The target is a YCII-related domain-containing protein from bacteria, and the sequence used here may be a single domain of it. The binder is a nanobody, a single antibody domain that reaches its target mainly through three loops, CDR1, CDR2 and CDR3. Residues are numbered sequentially along each chain as shown.

Target sequence: MSDVTHYLYKIQPSRPEMLTHGPTPKEAEIVSQHFAYLKQLTEQGVVILAGRTLNTDESSFGIVILQADSETTARQVMNHDPAVKHEVMHAELFPYRIALMAQNDGP

Starting binder sequence: QVQLVESGGGLVQAGGSLRLSCAASGSLSKYFLTGWYRQAPGKQRELVAAIIIGGSIDYADSVKGRFTLSRDNAKNTVYLQMNSLKPEDTAVYYCNVAGPREYWGQGTQVTVSS

The two are predicted to dock like this:
Amino acid sequence: MSDVTHYLYKIQPSRPEMLTHGPTPKEAEIVSQHFAYLKQLTEQGVVILAGRTLNTDESSFGIVILQADSETTARQVMNHDPAVKHEVMHAELFPYRIALMAQNDGP
Amino acid sequence: QVQLVESGGGLVQAGGSLRLSCAASGSLSKYFLTGWYRQAPGKQRELVAAIIIGGSIDYADSVKGRFTLSRDNAKNTVYLQMNSLKPEDTAVYYCNVAGPREYWGQGTQVTVSS
């Protein structure tokens, strides 16, 4: 029985030129679906945080931190991300511990 | 929390068909994943078919074209129509829903004889 309740997947473009030269029309469509997918999962409490680095070189990456009862479910979340499913981006899953998180008091 | 009850398993000859049902005690439309896994003796549990949030349906390569997943939201029930069954489809089939938490049925045995 696993005690792990959070996972992180690291995500990067399969084609680095997507960041430096812009996405193709097909890539742009899939990236839009990817955002919608993450937004929906965030609203449902599956995704805790999603974001990306703002650099455009090969060290650029995004992260998705998610809550799941098992690695199997977490892997399904990652694999069904439209960006991963359609190979516009590639991803790697890690078990993750949220050690600290700031409270946001808002404006 | 949701309770899931599978039915429709049994013994069938190769080439035959079965329809599995999974009745849920509550709404299924709020889960990231609703679908079926299976586990054959000595093997790891594997995803067979799932409805993903947003409405798309994913199938394992080994069952594409033969199995059809559907959901009746009014009855809180998920169905797996299994056609052209093969001996390698023999397994315990489990209904599963997953979001921040996941829930499983007890499983139903499907046995495909040659």

The site on the target is a mixed surface. Two helical stretches supply Tyr37, Gln40, Leu41 and Gln44 on one side and Thr73, Gln76, Val77 and His80 on the other. Beside them lie the strand residue Gln67 and the loop residues Gly45, Val46 and Asp69. The middle of this surface is largely hydrophobic, while its edges are polar, with a negative charge at Asp69.

In the starting design, binder Phe32 (CDR1) sits in the middle, against target Tyr37, Leu41, Gln76, Val77 and His80. CDR2 covers the helices through Ile52, Ile53 and Asp58, and CDR3 reaches the strand and the Asp69 loop through Pro100, Arg101 and Glu102.

Everything said here about structure and binding is inferred by computation; none of it has been observed in an experiment. Each step applies its mutations to the incumbent, the best design so far. A variant predicted to be better becomes the new incumbent; otherwise its mutations are dropped.

### Step 1: Asp58 and Glu102

The mutations are Asp58 to Tyr in CDR2 and Glu102 to Arg in CDR3. In the incumbent, Asp58 hydrogen-bonds to target His80. Glu102 lies against target Asp69, bonds to it through its backbone, and hydrogen-bonds to Ser70 and Thr73.

The pair is predicted to diminish binding greatly, and the incumbent stays. The model finds no reliable placement for the variant, so its new contacts cannot be read. One possible reason is that the bulkier, uncharged Tyr58 cannot replace the interaction Asp58 has with His80.

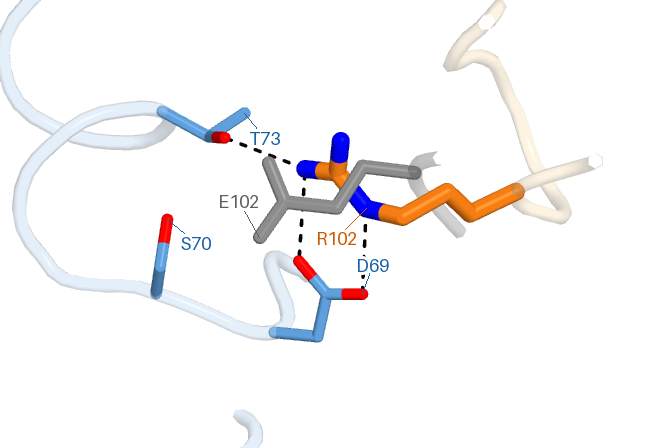
Glu102 to Arg near target Asp69, Ser70 and Thr73, with the old side chain in gray, the new one in orange and the target's residues in blue. Only one of the repeated predictions is pictured each time, with dashes for its possible hydrogen bonds; the text goes by what most predictions agree on, which may be fewer bonds.

### Step 2: Ile52, Gly99 and Glu102

Here Ile52 becomes Thr, Gly99 becomes Asn and Glu102 becomes His. Ile52 (CDR2) packs against target His80. Gly99 (CDR3) makes only slight contact with Val46, Gln67 and Thr73, and Glu102 holds the Asp69, Ser70 and Thr73 corner.

Computed binding goes down sharply, and the incumbent is unchanged. The predicted pose is too uncertain to show what the new residues touch. Thr52 is smaller and more polar than Ile, which may weaken the hydrophobic contact with His80.

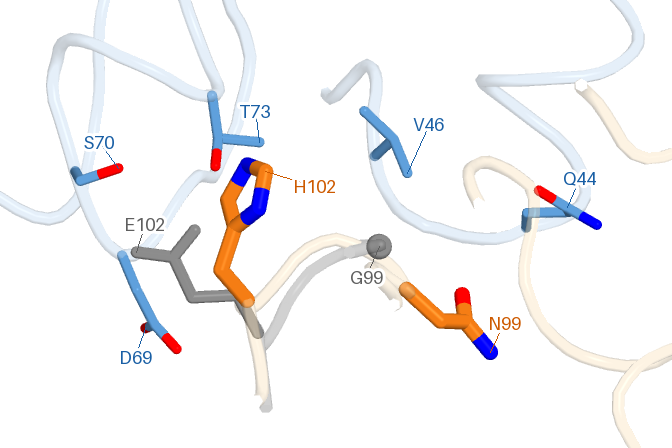
Glu102 to His and Gly99 to Asn, laid onto the earlier design's pose, near target Gln44, Val46, Asp69, Ser70 and Thr73.

### Step 3: Phe32 and Ile52

The mutations are Phe32 to Tyr and Ile52 to Gln. Phe32 fills the center of the interface, touching target Tyr37, Leu41, Gln76, Val77 and His80, and Ile52 packs on His80 beside it.

The variant comes out far behind in the prediction, so neither mutation is kept. Its contacts are not dependable enough to describe. Both mutations add polarity where the binder presents hydrophobic side chains, and this probably costs more than it returns.

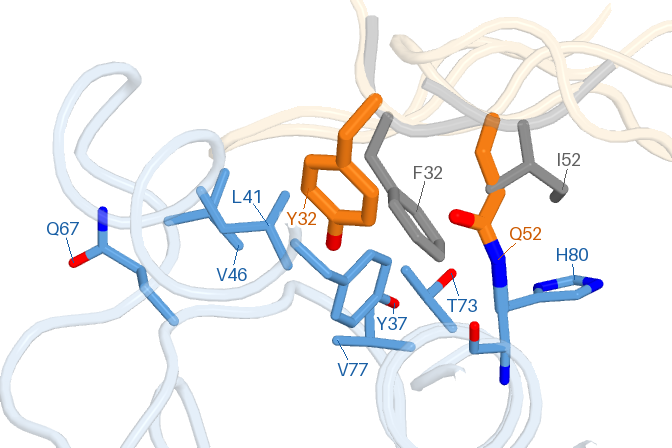
Phe32 to Tyr and Ile52 to Gln near target Tyr37, Leu41, Val46, Gln67, Thr73, Val77 and His80.

### Step 4: Ile52, Pro100 and Glu102

This step combines Ile52 to Pro, Pro100 to Ala and Glu102 to Tyr. Ile52 packs on target His80, Pro100 rests on Gly45, Val46 and Gln67, and Glu102 bonds with Asp69, Ser70 and Thr73.

The triple mutation is predicted to destabilize the complex strongly, and the incumbent holds. No trustworthy arrangement emerges for the new side chains. At position 102, a rigid aromatic ring replaces a flexible charged side chain, which may not suit this polar corner.

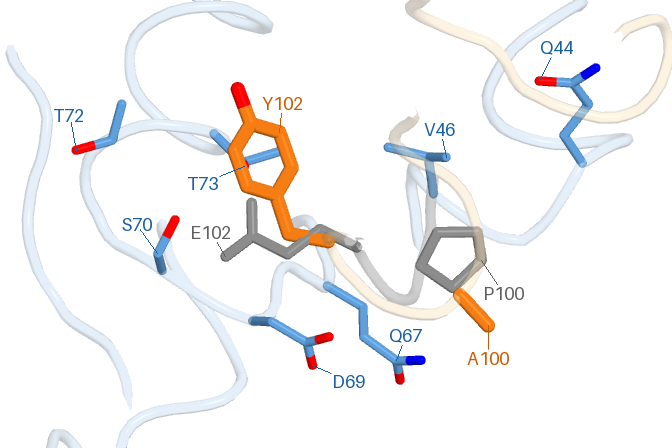
Glu102 to Tyr and Pro100 to Ala, laid onto the earlier design's pose, near target Gln44, Val46, Gln67, Asp69, Ser70, Thr72 and Thr73.

### Step 5: Ile52, Asp58 and Arg101

Ile52 changes to Val, Asp58 to Tyr and Arg101 to Gln. The first two residues both meet target His80, Ile52 by packing and Asp58 by a hydrogen bond. Arg101 (CDR3) forms a salt bridge with target Asp69.

Predicted affinity decreases by a wide margin, and all three mutations are dropped. The modelled complex is again too unsure for its contacts to be compared. Gln101 carries no charge, so it cannot form the salt bridge with Asp69, a likely part of the loss.

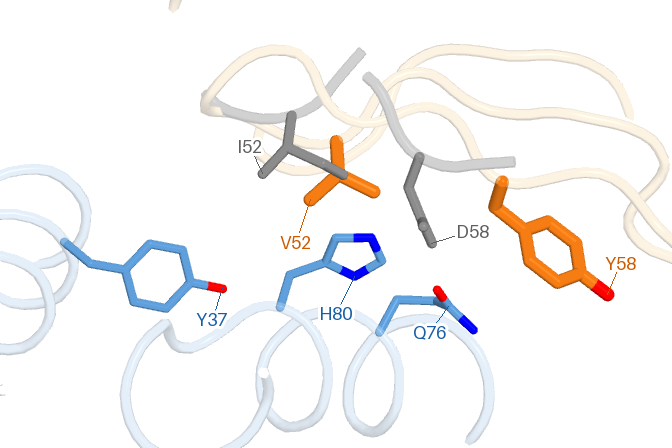
Ile52 to Val and Asp58 to Tyr near target Tyr37, Gln76 and His80.

### Step 6: Ile53 and Glu102

The mutations are Ile53 to Gly and Glu102 to Asp. Ile53 (CDR2) packs on target Gln40 and Gln44, while Glu102 makes its contacts with Asp69, Ser70 and Thr73.

Computed binding goes down a great deal, leaving the incumbent in place. The prediction does not settle on a pose that would reveal new contacts. Glycine has no side chain to cover the helix, which may explain some of the damage, though the shorter Asp102 could also contribute.

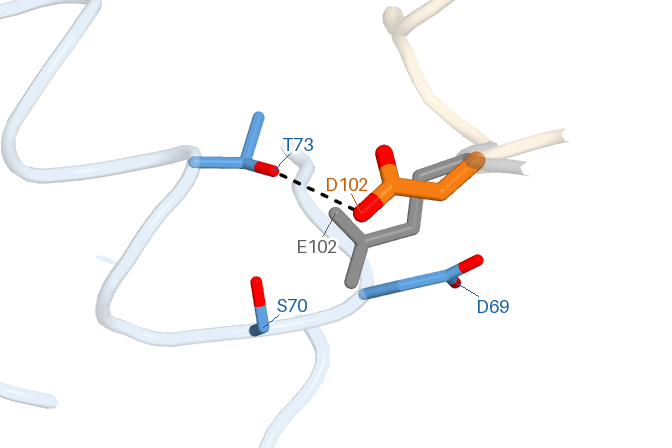
Glu102 to Asp near target Asp69, Ser70 and Thr73.

### Step 7: Gly99 and Arg101

Gly99 becomes Ile and Arg101 becomes Lys. Gly99 only grazes target Val46, Gln67 and Thr73; Arg101 packs on Asp69 and forms a salt bridge with it.

This pair comes out far behind in the prediction, and the incumbent remains. Where the new side chains end up is unclear. Lys101 keeps the positive charge, so loss of charge is not the explanation. The bulk that Ile99 adds where the loop had only a glycine is a more plausible one.

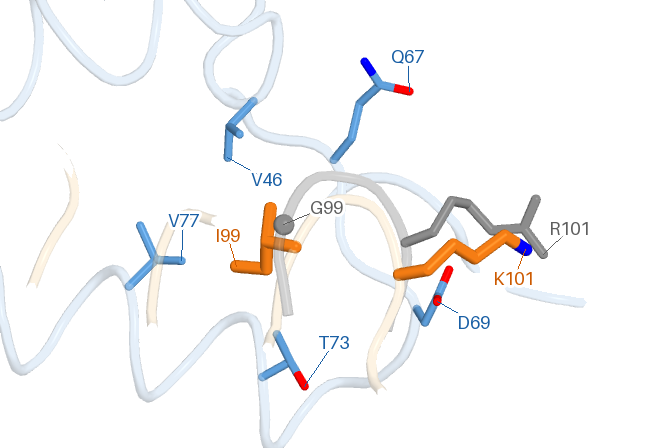
Gly99 to Ile and Arg101 to Lys near target Val46, Gln67, Asp69, Thr73 and Val77.

### Step 8: Phe32 and Ile52

The mutations are Phe32 to Ile and Ile52 to Gln. In the incumbent, Phe32 spans target Tyr37, Leu41, Gln76, Val77 and His80, and Ile52 packs on His80.

The change is predicted to diminish binding severely, so both original residues stay. The new contacts cannot be assigned with any confidence. Ile32 is still hydrophobic but lacks the broad aromatic ring, and may cover this patch less well.

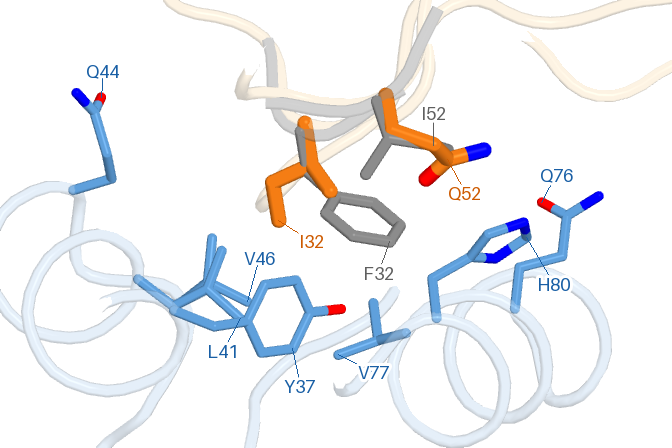
Phe32 to Ile and Ile52 to Gln near target Tyr37, Leu41, Gln44, Val46, Gln76, Val77 and His80.

### Step 9: Tyr31, Gly54 and Pro100

Three mutations come together: Tyr31 to Trp in CDR1, Gly54 to Leu in CDR2 and Pro100 to Ser in CDR3. Tyr31 has only a marginal contact with target Gln44, and Gly54 a similar one with Gln40. Pro100 packs on Gly45, Val46 and Gln67.

The variant comes out ahead in the prediction and becomes the new incumbent, carrying all three mutations. Leu54 now packs on Gln40, Ser100 keeps only the Gln67 contact, and Trp31 has no lasting contact with the target. The hydrophobic side chain gained at position 54 is a reasonable source of the improvement, but the step does not separate the three effects.

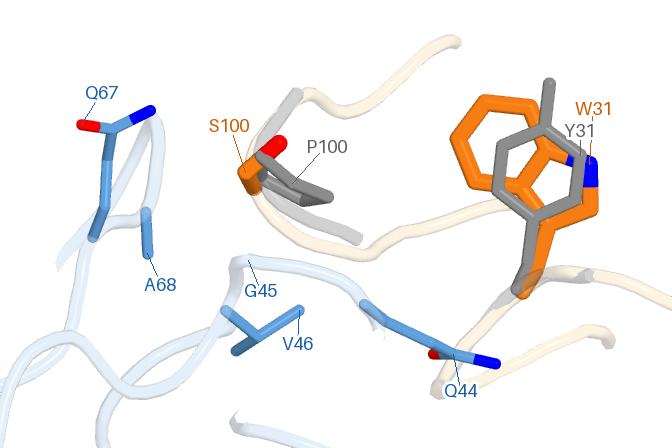
Pro100 to Ser and Tyr31 to Trp near target Gln44, Gly45, Val46, Gln67 and Ala68.

### Step 10: Asp58, Arg101 and Glu102

Asp58 becomes Ile, Arg101 becomes Gly and Glu102 becomes Ser. Asp58 both packs on and hydrogen-bonds to target His80. Arg101 pairs with Asp69, and Glu102 bonds with Asp69, Ser70 and Thr73.

The triple mutation is predicted to destabilize the complex by a large amount, and the step 9 design stays the incumbent. Its pose is not reliable enough to interpret. All three mutations remove a charged side chain from the polar edge, a probable reason for the drop.

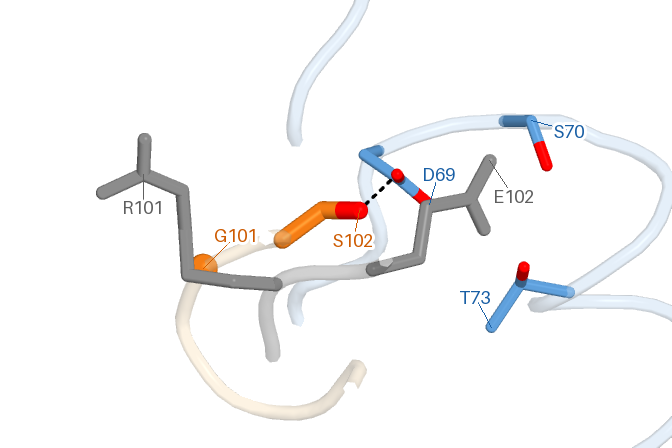
Glu102 to Ser and Arg101 to Gly near target Asp69, Ser70 and Thr73.

### Step 11: Ile52 and Leu54

The mutations are Ile52 to Glu and Leu54 to Lys, both in CDR2. Ile52 packs on target His80, and Leu54 on Gln40.

Predicted affinity decreases heavily, and the incumbent keeps both hydrophobic residues. The model gives no firm view of how Glu52 or Lys54 meets the target. Each mutation puts a charge where a hydrophobic side chain had packed, which probably carries a cost.

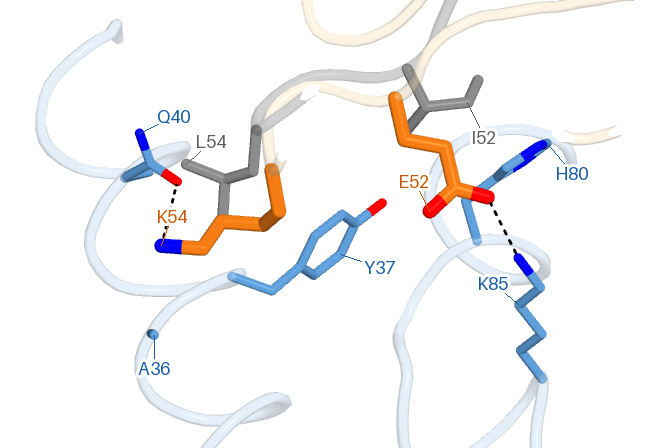
Leu54 to Lys and Ile52 to Glu near target Ala36, Tyr37, Gln40, His80 and Lys85.

### Step 12: Ala98 and Ser100

Ala98 becomes Leu and Ser100 becomes His, both in CDR3. Ala98 packs on target Thr73, and Ser100 on Gln67.

Computed binding goes down markedly, and the incumbent is kept. The placement of the altered loop is left unresolved. Both new side chains are much larger than the old ones, so crowding against the target is a fair guess.

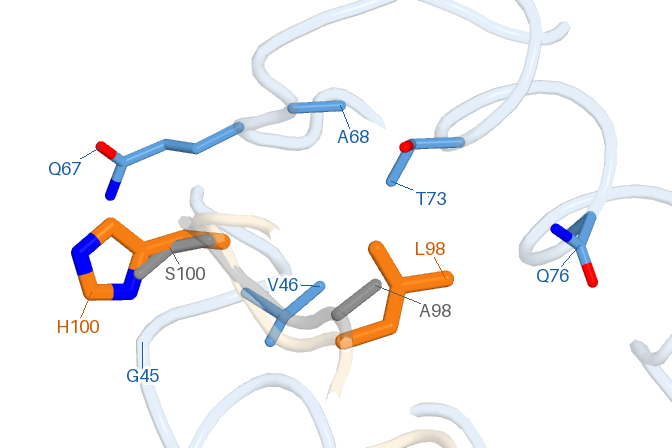
Ser100 to His and Ala98 to Leu near target Gly45, Val46, Gln67, Ala68, Thr73 and Gln76.

### Step 13: Lys30, Phe32 and Ile52

This step makes Lys30 to Ser, Phe32 to Leu and Ile52 to Thr. Lys30 has only a light contact with target Gln44. Phe32 covers Tyr37, Leu41, Gln76, Val77 and His80, and Ile52 packs on His80.

The variant falls far behind in the prediction, and none of its mutations is retained. Its contacts remain undetermined. Leu32 and Thr52 both offer less hydrophobic surface than the residues they replace, which may thin out the center of the interface.

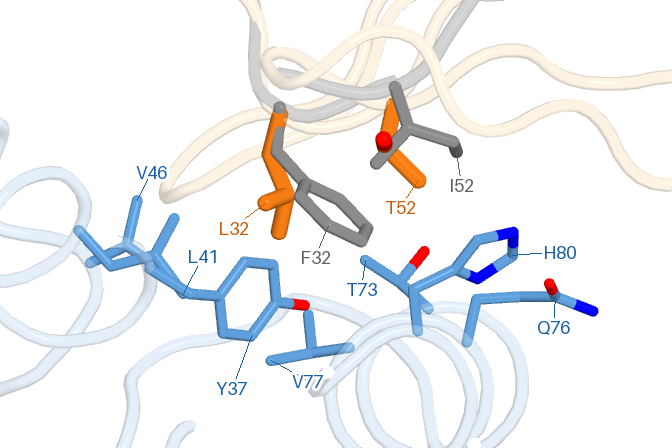
Phe32 to Leu and Ile52 to Thr near target Tyr37, Leu41, Val46, Thr73, Gln76, Val77 and His80.

### Step 14: Ala98 and Gly99

The mutations are Ala98 to Asn and Gly99 to Thr. Ala98 packs on target Thr73, and Gly99 passes close to Val46, Gln67, Ala68 and Thr73 without substantial contact.

The pair is predicted to diminish binding by a wide margin, so the incumbent does not change. No pose is clear enough to show the new neighbors. Two small residues give way to larger, more polar ones, and this stretch of CDR3 may have little room for them.

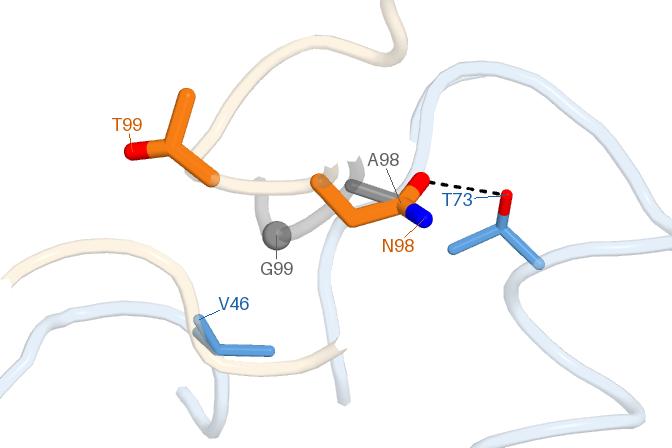
Ala98 to Asn and Gly99 to Thr near target Val46 and Thr73.

### Step 15: Ile53, Ser100 and Arg101

Ile53 becomes Glu, Ser100 becomes Leu and Arg101 becomes Ser. Ile53 now packs on target Tyr37, Gln40, Leu41 and Gln44. Ser100 rests on Gln67, and Arg101 forms its salt bridge with Asp69.

Predicted affinity decreases strongly, and the mutations are discarded. The variant's interface cannot be read reliably. Glu53 would set a charge against a partly hydrophobic stretch of helix, one likely penalty among the three changes.

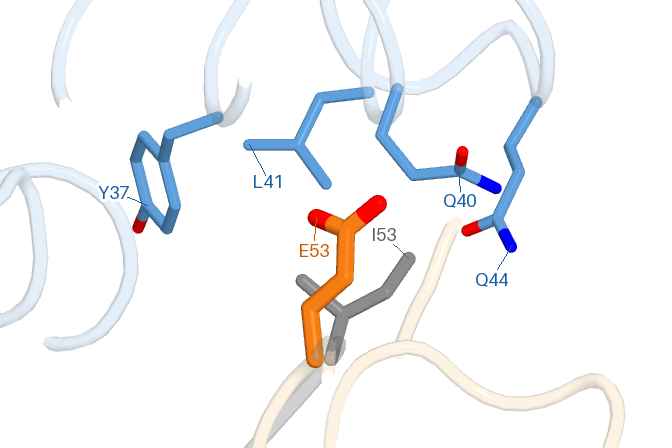
Ile53 to Glu, laid onto the earlier design's pose, near target Tyr37, Gln40, Leu41 and Gln44.

### Step 16: Phe32, Ile53 and Glu102

The mutations are Phe32 to Tyr, Ile53 to Tyr and Glu102 to Ser. Phe32 and Ile53 cover the helices together, sharing target Tyr37 and Leu41, while Glu102 anchors the Asp69 corner.

Computed binding goes down by a large amount, and the incumbent survives. This time the contacts are visible. Tyr32 keeps Tyr37, Leu41 and Val77, loses Gln76 and His80, and gains a backbone hydrogen bond to Gln44. Tyr53 moves to Gln33, Tyr37 and Pro82, and Ser102 scarcely meets Asp69. Elsewhere, Asp58 gives up His80 for a salt bridge with Lys85. The larger Tyr53 may be what shifts CDR2, though the step cannot isolate it.

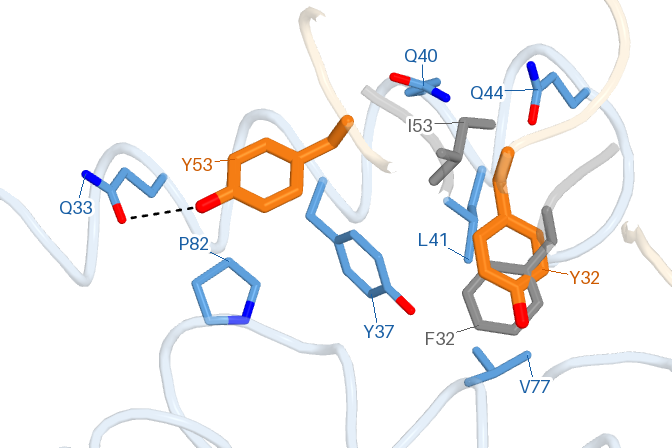
Phe32 to Tyr and Ile53 to Tyr near target Gln33, Tyr37, Gln40, Leu41, Gln44, Val77 and Pro82.

### Step 17: Ile53 and Glu102

Ile53 becomes Val and Glu102 becomes Arg. Ile53 packs on target Tyr37, Gln40, Leu41 and Gln44. Glu102 packs on Asp69, bonds to it through its backbone, and hydrogen-bonds to Ser70 and Thr73.

The variant is predicted to boost binding, and it becomes the incumbent with both mutations added to those of step 9. Val53 keeps all its contacts except Gln44. Arg102 retains the backbone bond to Asp69 and hydrogen-bonds to Thr73 and Gln76. Nearby, Arg101 trades its packing on Asp69 for Met1, and binder Tyr37 gains a hydrogen bond to Gln76. Replacing a negative charge near Asp69 with a positive one may help. The same Arg102 was part of the poor result in step 1, but there it came with Tyr58 and in an earlier background.

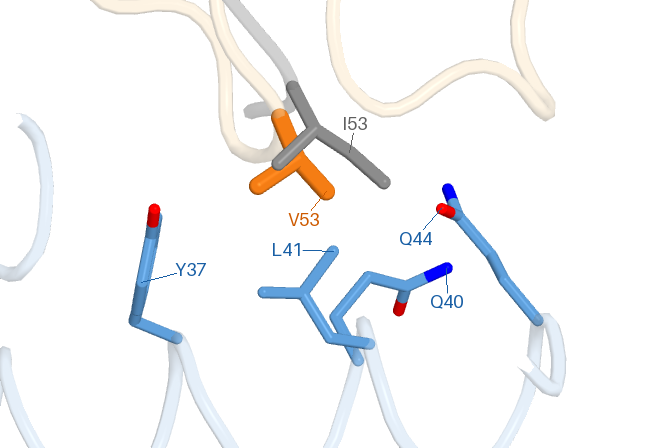
Ile53 to Val near target Tyr37, Gln40, Leu41 and Gln44.

### Step 18: Ser100, Arg101 and Arg102

Three neighbors in CDR3 change: Ser100 to Ala, Arg101 to Gly and Arg102 to Ser. Ser100 packs on target Gln67 and shares a backbone-to-backbone hydrogen bond with Asp69. Arg101 packs on Met1 and Val4, and its side chain bonds to the backbone of Ser2. Arg102 bonds with Asp69, Thr73 and Gln76.

The triple mutation is predicted to destabilize the complex greatly, and the incumbent stands. Ala100 preserves both contacts of Ser100. Gly101 hardly reaches Asp69, and Ser102 bonds only to Asp69, losing Thr73 and Gln76. The loss of two long, charged side chains is the likelier cause, with their separate shares unknown.

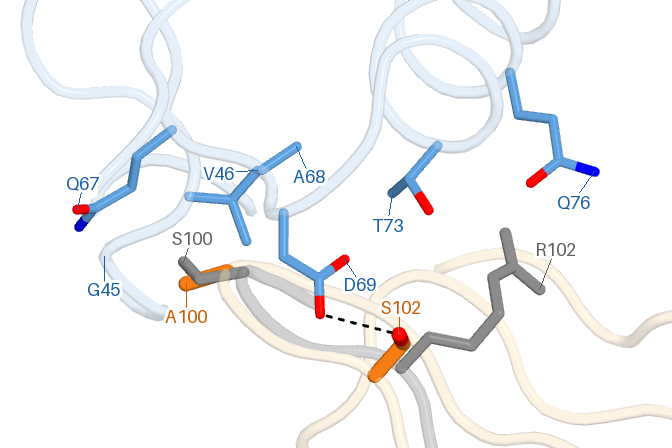
Ser100 to Ala and Arg102 to Ser near target Gly45, Val46, Gln67, Ala68, Asp69, Thr73 and Gln76.

### Step 19: Gly99 and Arg101

The mutations are Gly99 to Tyr and Arg101 to Lys. Gly99 lies near target Val46 and Thr73 with little real contact, and Arg101 reaches Met1, Ser2 and Val4.

This variant comes out far behind in the prediction, and the incumbent is retained. Its binding arrangement is too uncertain to describe. A large aromatic side chain in place of glycine may simply not fit here.

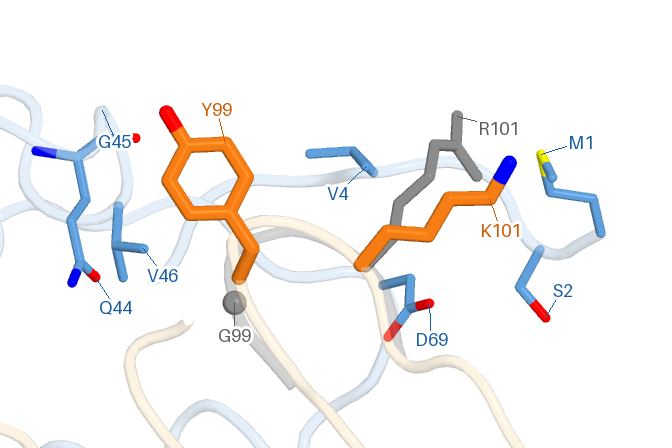
Arg101 to Lys and Gly99 to Tyr, laid onto the earlier design's pose, near target Met1, Ser2, Val4, Gln44, Gly45, Val46 and Asp69.

### The best design

The best design overall is the one from step 17. It differs from the start by Tyr31 to Trp, Ile53 to Val, Gly54 to Leu, Pro100 to Ser and Glu102 to Arg, and its predicted binding is far better than that of the starting design.

Final binder sequence: QVQLVESGGGLVQAGGSLRLSCAASGSLSKWFLTGWYRQAPGKQRELVAAIIVLGSIDYADSVKGRFTLSRDNAKNTVYLQMNSLKPEDTAVYYCNVAGSRRYWGQGTQVTVSS

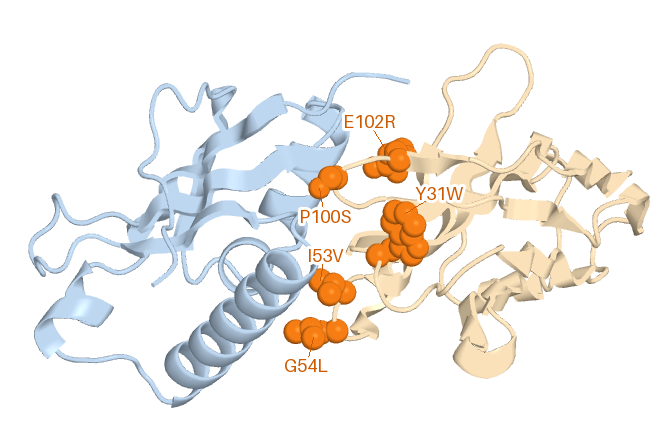
The whole final complex, with the target in pale blue, the binder in pale orange and the side chains that differ from the start as orange spheres.

### What this target wants from a binder

The predictions favor a hydrophobic center with a polar, positively charged edge. Every step changes at least two residues, so these lessons describe patterns rather than proven single effects.

At the center, position 32 favors Phe, which covers target Tyr37, Leu41, Gln76, Val77 and His80. Variants with Tyr, Ile or Leu there all fare much worse, always alongside other mutations. Position 52 favors Ile against His80; polar, charged, proline and even valine replacements appear only in losing combinations. Position 53 suits a medium-sized hydrophobic residue, with Val in the best design and Gly, Glu and Tyr in poor ones. Leu54 adds cover over Ala36 and Gln40, and Lys in its place belongs to a losing pair. Asp58 is best kept for its hydrogen bond to His80, since Tyr and Ile do poorly there.

In CDR3, the predictions favor keeping Ala98 and Gly99 small, as every larger residue tried comes with a large loss. Ser100 works in the best design, whereas His and Leu accompany losses; Ala keeps the contacts, so its own effect is unclear. Arg101 is worth preserving: Gln, Lys, Gly and Ser all appear in much weaker variants, which suggests that positive charge alone is not enough. Arg102 offers hydrogen bonds to Thr73 and Gln76 beside Asp69, although its benefit is not separated from that of Val53.

The main things to avoid are polar or charged side chains over the hydrophobic center, bulk at positions 98 and 99, and loss of the long arginines that reach the target's polar edge.